# Side-chain edits in a nanobody against a response regulator receiver domain

The target is a response regulator receiver domain-containing protein from Alphaproteobacteria. The site is a largely helical surface that mixes nonpolar and acidic side chains, bordered by loops.

Target sequence: MMSTEEKDVVFVLDDDEAVRESLKFSLELEGYAVRTCAEGHELLKHPDLARARCLILDYRMPRMDGFEVLDCLVAQRVGVPVILITSNASDALRRRAERVGVHQVLEKPLSDGALMENIQSLLSS

Starting nanobody sequence: QLQLVESGGGLVQAGGSMRLSCAASRNIANYVVGWHRQAPGKQRELVAKILRDRTGYADSVKGRFTISRDNTKNTVYLQMNSLKVEDTAVYYCAAFEISLLRSYWGQGTQVTVSS

The two are predicted to dock like this:
């Protein structure tokens, strides 16, 4: 009998409700437990953050950009692996992401299946 | 660049049925497509969603509403049966493109259920 212990917890941080709900739907169909946050401070105080296996983070948000969120995670010693998604992954951005420990930087438009493949790869390591 | 146009709304008596259509300006076969509704003075809520052959529903409509799609017409449908006065709302079609993490919204169609 399989344990009913947890599906892997994936967090989604995005300021657009339709994006959050649609990505949640897609990830739940893949077997993940999904938590969504509209804002960085909501994420940073979320009670499930410590057990998160992955955080999907859009670089640009109206109130707190992706690196501001990442800096706060480091300051709070939260070790959640991060996939950073951006419209423009310059060399400077990629180097900055490496220095703060971002696991992957993905540039939009994402190739078919790329997001799910990156999550699976991250969780398998 | 993606345009969504809802149609099929109108006035219907309680207990009746109505079918909404959401026509897309291009192929949306790999998009998450959802129907949302907003009643006066209330927050907009997701009603139904579809990705490929998988669907999901809000508890308030489960068993009464069915979402489906016809990819040859780039169209998603919402069949609404056993309509109640509380189903009265503006219904919006939304599509989510995972490659850009981007949502697209129609302008909405009014559904009014009279007792």

All structures and binding outcomes described here are computed, and none has been measured. Residues are numbered sequentially along each chain, without an antibody numbering scheme.

In the starting model, the nanobody's third binding loop, CDR3, lies against target residues D16, V19, S22, L23, I85, P109, L110 and L115. CDR1 and CDR2 cover target S22, F25, S26 and L29, and the framework touches target A18. Each step edits the best design so far and is compared with it.

## Step 1: S99->F

The CDR3 edit S99->F is predicted to be very harmful. Binder S99 forms a hydrogen bond with target L110, backbone to backbone. With phenylalanine, the nanobody cannot be placed reliably on the target, so the new contacts are unknown. A bulky side chain may suit this part of the loop poorly.

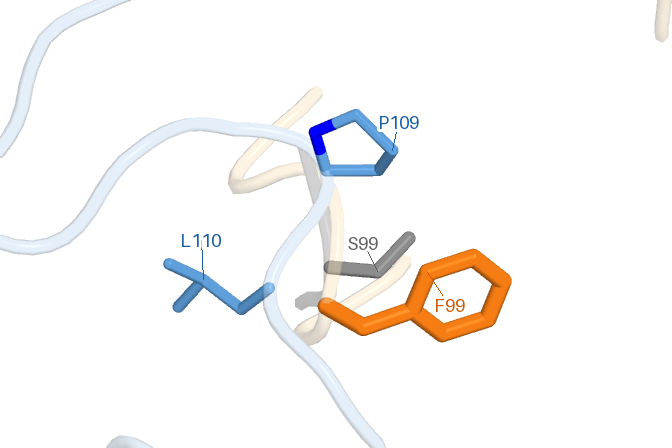
S99->F near target P109 and L110, with the old side chain in gray, the new one in orange and target residues in blue. Here and below, any dashes link polar atoms that lie close in one sampled model; only those that persist from model to model count as bonds in the text.

## Step 2: S99->V

A smaller substitution at the same position, S99->V, gives a poorer predicted binder. Valine keeps the backbone bond to target L110 and also packs against that residue, as binder L101 now does. The added contacts do not explain the loss, though valine's branching may strain the loop. Serine stays.

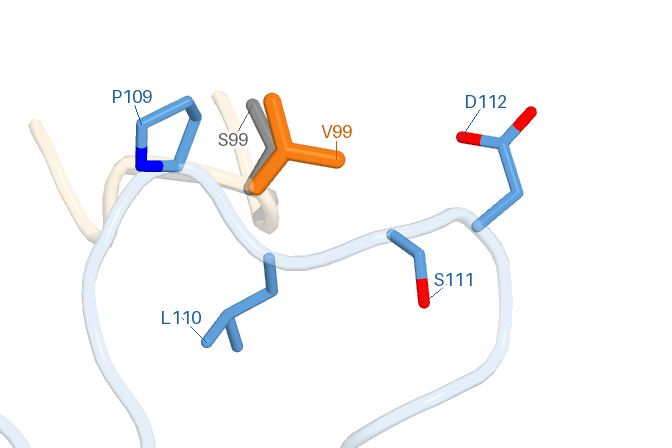
S99->V beside target P109, L110, S111 and D112.

## Step 3: F96->W and L101->I

Together, the CDR3 edits F96->W and L101->I are predicted to be strongly harmful. Binder F96 rests on target V19, S22 and L23, and binder L101 on target L23 and I85. The variant has no dependable bound structure. Tryptophan may be too large for its place on the helix, but this step cannot separate the two edits.

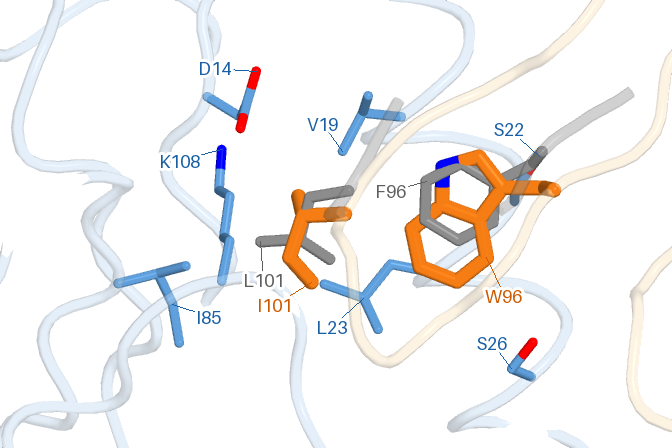
F96->W and L101->I among target residues including V19, S22, L23 and I85.

## Step 4: L101->M

L101->M yields a better predicted binder and is carried forward. Methionine keeps leucine's contacts with target L23 and I85 and also reaches target K108. Its flexible, nonpolar chain plausibly fits this recess better, lying along the hydrocarbon part of the lysine. Elsewhere, binder L46 gains contact with target E21, while binder V32 loses target F25.

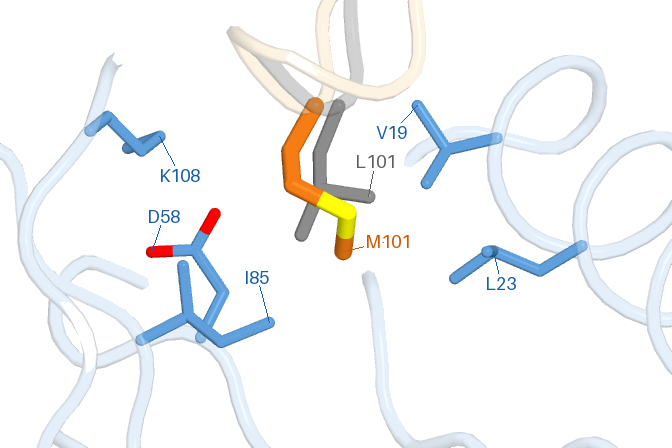
L101->M with target V19, L23, D58, I85 and K108.

## Step 5: F96->Y

Adding a hydroxyl to the ring through F96->Y makes a much poorer predicted binder. Tyrosine still meets target V19, S22 and L23, but binder M101 loses its contact with target L23. The polar group may be costly to bury here and may disturb the neighbouring packing.

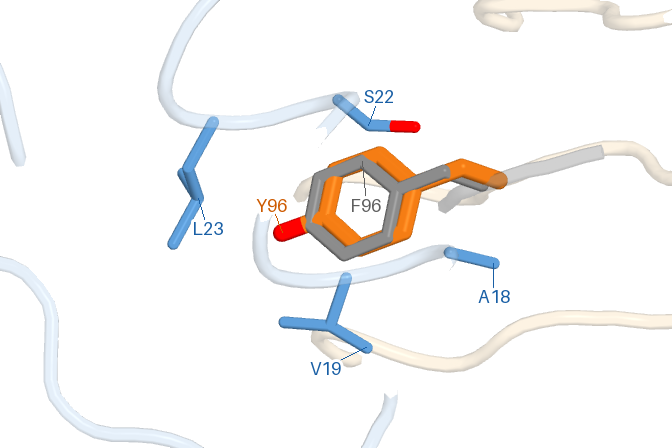
F96->Y against target A18, V19, S22 and L23.

## Step 6: L51->I

In CDR2, L51->I is predicted to be harmful. Leucine lies against target F25 in the best design so far, and isoleucine does likewise, so the contacts leave the difference unexplained. Branching closer to the backbone may fit less comfortably, and leucine is retained.

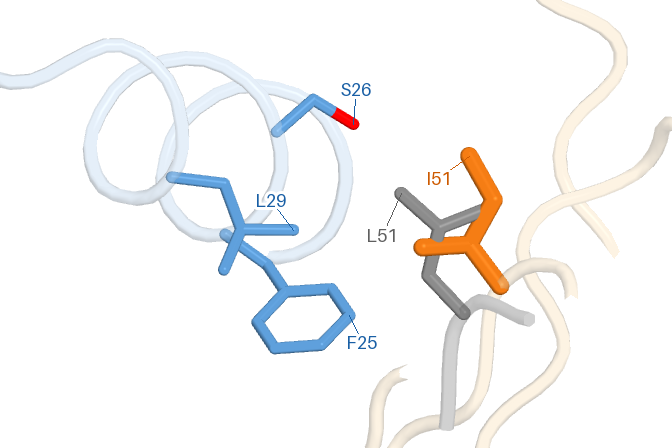
L51->I near target F25, S26 and L29.

## Step 7: K49->F

The CDR2 edit K49->F is predicted to be harmless, with no clear gain. Lysine touches target F25, whereas phenylalanine spreads over target E21, S22 and F25. Binder L46 meanwhile loses target E21, which may offset the wider coverage. The edit is not kept.

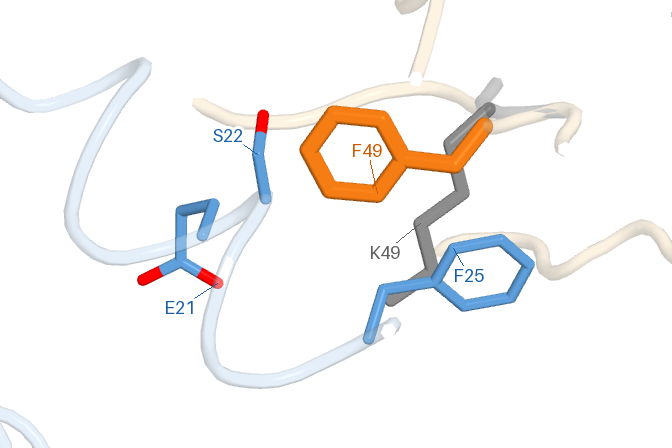
K49->F beside target E21, S22 and F25.

## Step 8: F96->N

With F96->N, the design is a far poorer predicted binder. A small polar amide replaces the ring that covers target V19, S22 and L23, and no trustworthy pose emerges. Taken with the tyrosine result, this suggests that the patch favors a sizeable, fully nonpolar side chain.

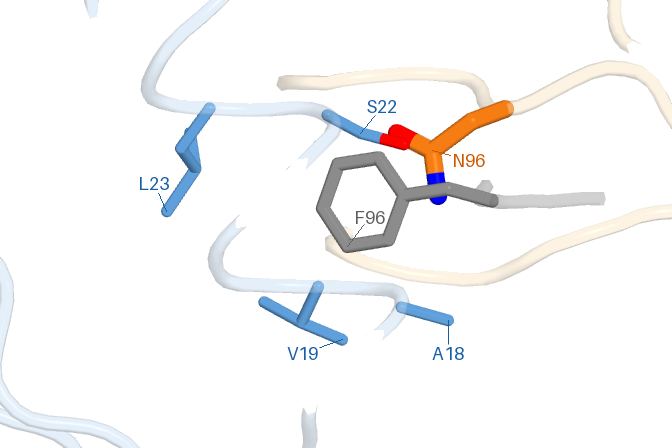
F96->N with target A18, V19, S22 and L23.

## Step 9: R54->P

R54->P, in CDR2, is predicted to be severely harmful. Arginine leans on target L29, presumably through its hydrocarbon stem, while the placement of the proline variant is too uncertain to read contacts from. Proline restricts the backbone and removes its amide hydrogen, either of which could distort the loop.

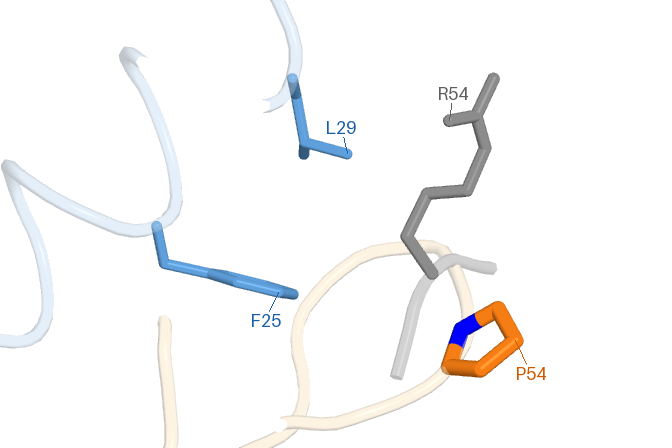
R54->P near target F25 and L29.

## Step 10: L100->Q and M101->K

The adjacent CDR3 edits L100->Q and M101->K produce a much poorer predicted binder. Beforehand, binder L100 sits on target P109, and binder M101 contacts target L23, I85 and K108. Afterwards, the complex cannot be modelled with confidence. Both edits bring polar groups to nonpolar contacts, and the new lysine could be repelled by target K108, but neither edit can be blamed alone.

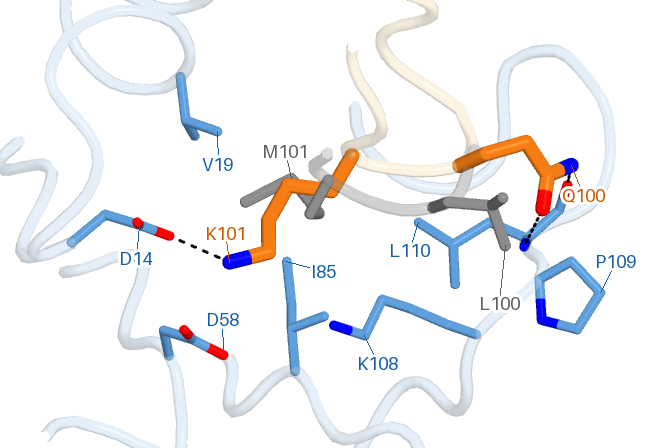
L100->Q and M101->K among target residues including I85, K108, P109 and L110.

## Step 11: T55->N and S103->F

Combining T55->N in CDR2 with S103->F in CDR3 is predicted to be very harmful. Binder position 55 only grazes target F25 with either side chain. At position 103, phenylalanine gives up serine's hydrogen bond to target D16 and settles on target A18, V19 and S22.

The wider interface also shifts. Binder R52 gains a salt bridge to target E30, and binder V32 and S99 gain packing against target F25 and L110, respectively. Binder L46 and W105 lose target E21 and A18. The missing hydrogen bond and framework contacts are plausible causes, although the two edits are not tested separately.

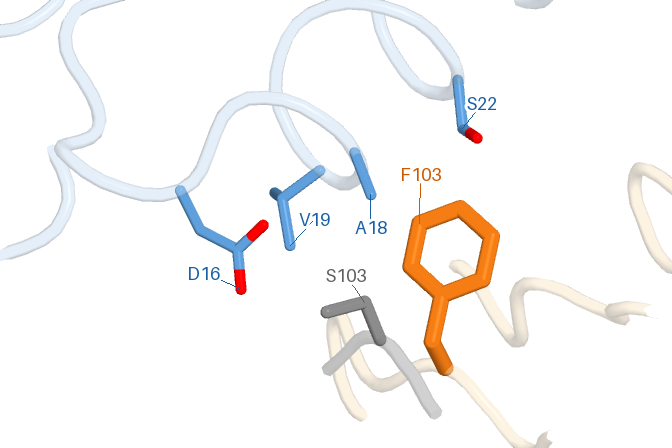
S103->F with target D16, A18, V19 and S22.

## Step 12: S99->F

Made this time in the design carrying M101, S99->F gives a poorer predicted binder. The backbone bond to target L110 survives, the ring reaches target S111 and D112, and binder M101 picks up target L110. As with valine, extra contact brings no benefit, which suggests that small, polar serine better suits this backbone pairing.

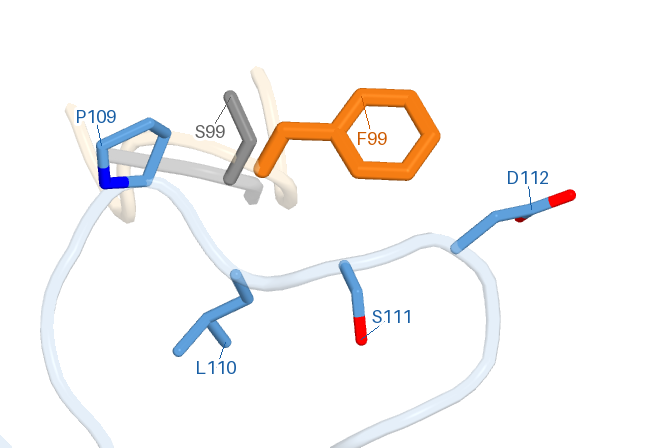
S99->F alongside target P109, L110, S111 and D112.

## Step 13: R54->I

R54->I is predicted to be helpful, and it joins M101 in the best design so far. Arginine contacts only target L29, whereas isoleucine touches both F25 and L29. A likely reason for the gain is that a compact, uncharged side chain matches this hydrophobic face of the helix better than a long, charged one.

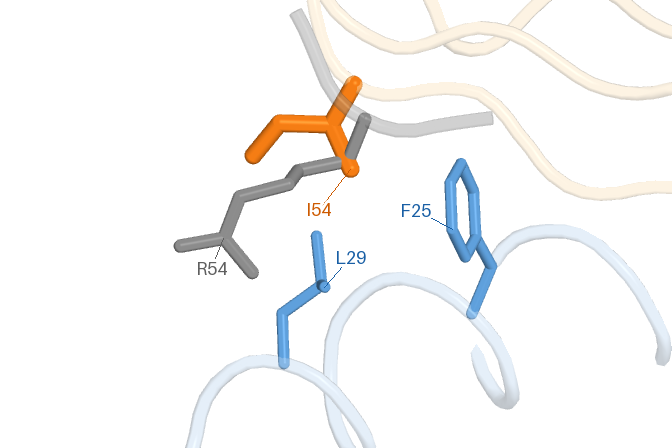
R54->I beside target F25 and L29.

## Step 14: A94->D

At the base of CDR3, A94->D leaves predicted binding about unchanged. Alanine just brushes target A18, and aspartate just brushes target S22. Binder H36 trades its hydrogen bond and packing with target E17 for a hydrogen bond to target E21. Binder K49 gains contact with target E21 and a hydrogen bond to target S22, while binder L46 loses target E21. These changes may roughly cancel, and alanine stays.

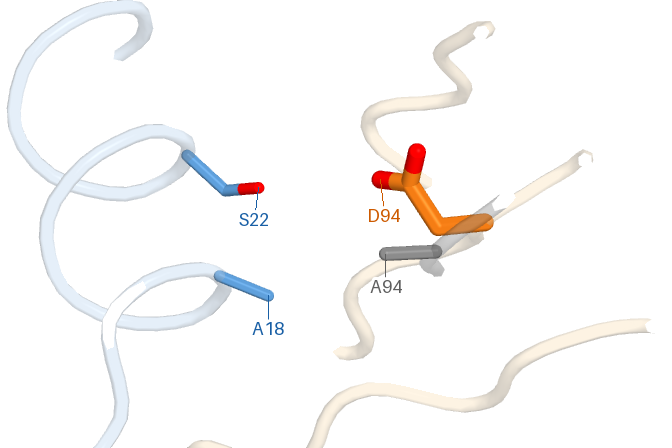
A94->D near target A18 and S22.

## Step 15: I98->F and M101->I

The CDR3 pair I98->F and M101->I makes a better predicted binder, and both edits are carried forward. Just before this step, binder I98 touches only target L23, while phenylalanine extends to target L115 and M116 as well. Binder I101 keeps methionine's contacts with target L23, I85 and K108 and adds L110. Binder H36 also gains target A18.

Fuller coverage of this hydrophobic surface probably accounts for the gain, though the credit cannot be divided. Isoleucine's acceptance at position 101 here hints that tryptophan is the larger problem in step 3.

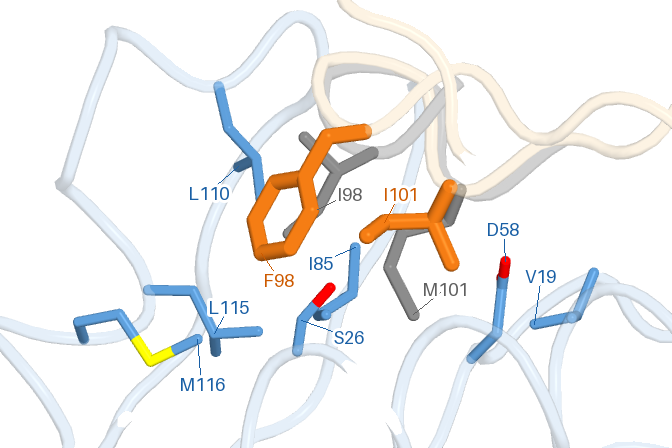
I98->F and M101->I among target residues including I85, L110, L115 and M116.

## Step 16: I54->L

I54->L is predicted to be harmless but no improvement, so isoleucine remains. Leucine keeps the contact with target L29 and loses the one with target F25. The benefit in step 13 therefore seems to owe more to nonpolar character than to reaching F25.

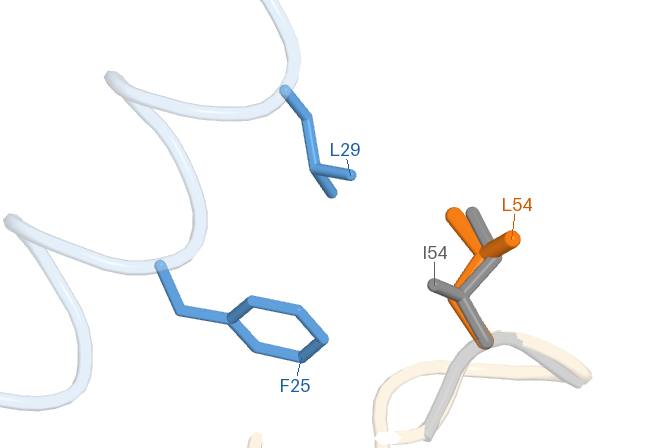
I54->L with target F25 and L29.

## Step 17: L100->F

After L100->F in CDR3, the design is neither a better nor a poorer predicted binder. Both residues rest on target P109 and share a backbone hydrogen bond to target K108. The larger ring finds no new partner, and the edit is not adopted.

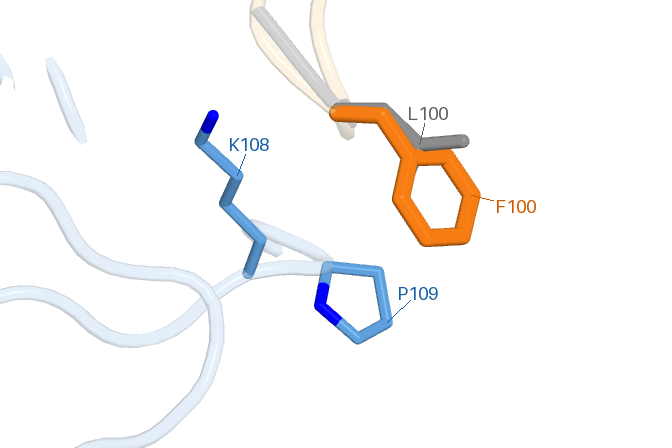
L100->F beside target K108 and P109.

## The final design: R54->I, I98->F and L101->I

The best design overall comes from step 15. It carries R54->I, I98->F and L101->I, the last reached by way of methionine. It is a far better predicted binder than the start, and its interface is modelled with confidence.

Final nanobody sequence: QLQLVESGGGLVQAGGSMRLSCAASRNIANYVVGWHRQAPGKQRELVAKILRDITGYADSVKGRFTISRDNTKNTVYLQMNSLKVEDTAVYYCAAFEFSLIRSYWGQGTQVTVSS

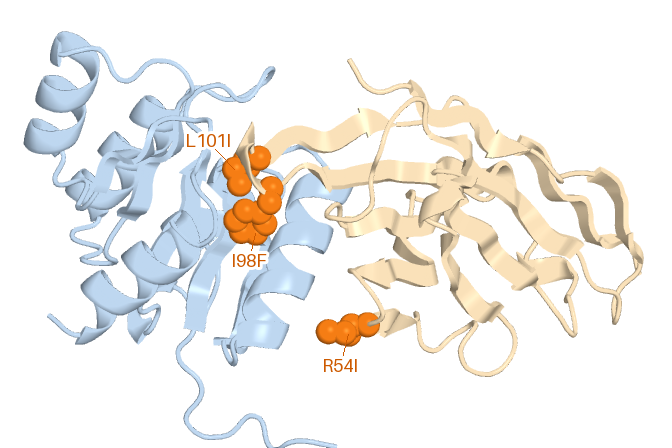
The whole final complex, with the target in pale blue, the binder in pale orange and side chains that differ from the start as orange spheres.

## What the target wants from a binder

The predictions favor a hydrophobic CDR3 core around target L23. Binder F96 covers target V19, S22 and L23, binder F98 extends to target L115 and M116, and binder position 101 reaches target I85 and K108. Methionine is preferred to leucine at 101, and isoleucine paired with F98 does better still. In CDR2, the favored residues are leucine at 51, against target F25, and isoleucine or leucine at 54, against target L29.

Polar contacts border this core in the model. Binder S99 pairs its backbone with target L110, and binder S103 and W105 hydrogen-bond to target D16. Framework residues H36, R44 and L46 surround target E17, with R44 forming a salt bridge. Phenylalanine at binder position 49 or 100 and aspartate at 94 are tolerated without benefit.

The predictions argue against tyrosine or asparagine at binder position 96, valine or phenylalanine at 99, isoleucine at 51 and proline at 54. They also disfavor, as pairs, F96->W with L101->I, L100->Q with M101->K, and T55->N with S103->F. Added contact alone is a poor guide: the favored designs place well-fitting nonpolar side chains on the target's hydrophobic patches and keep the small serines at 99 and 103.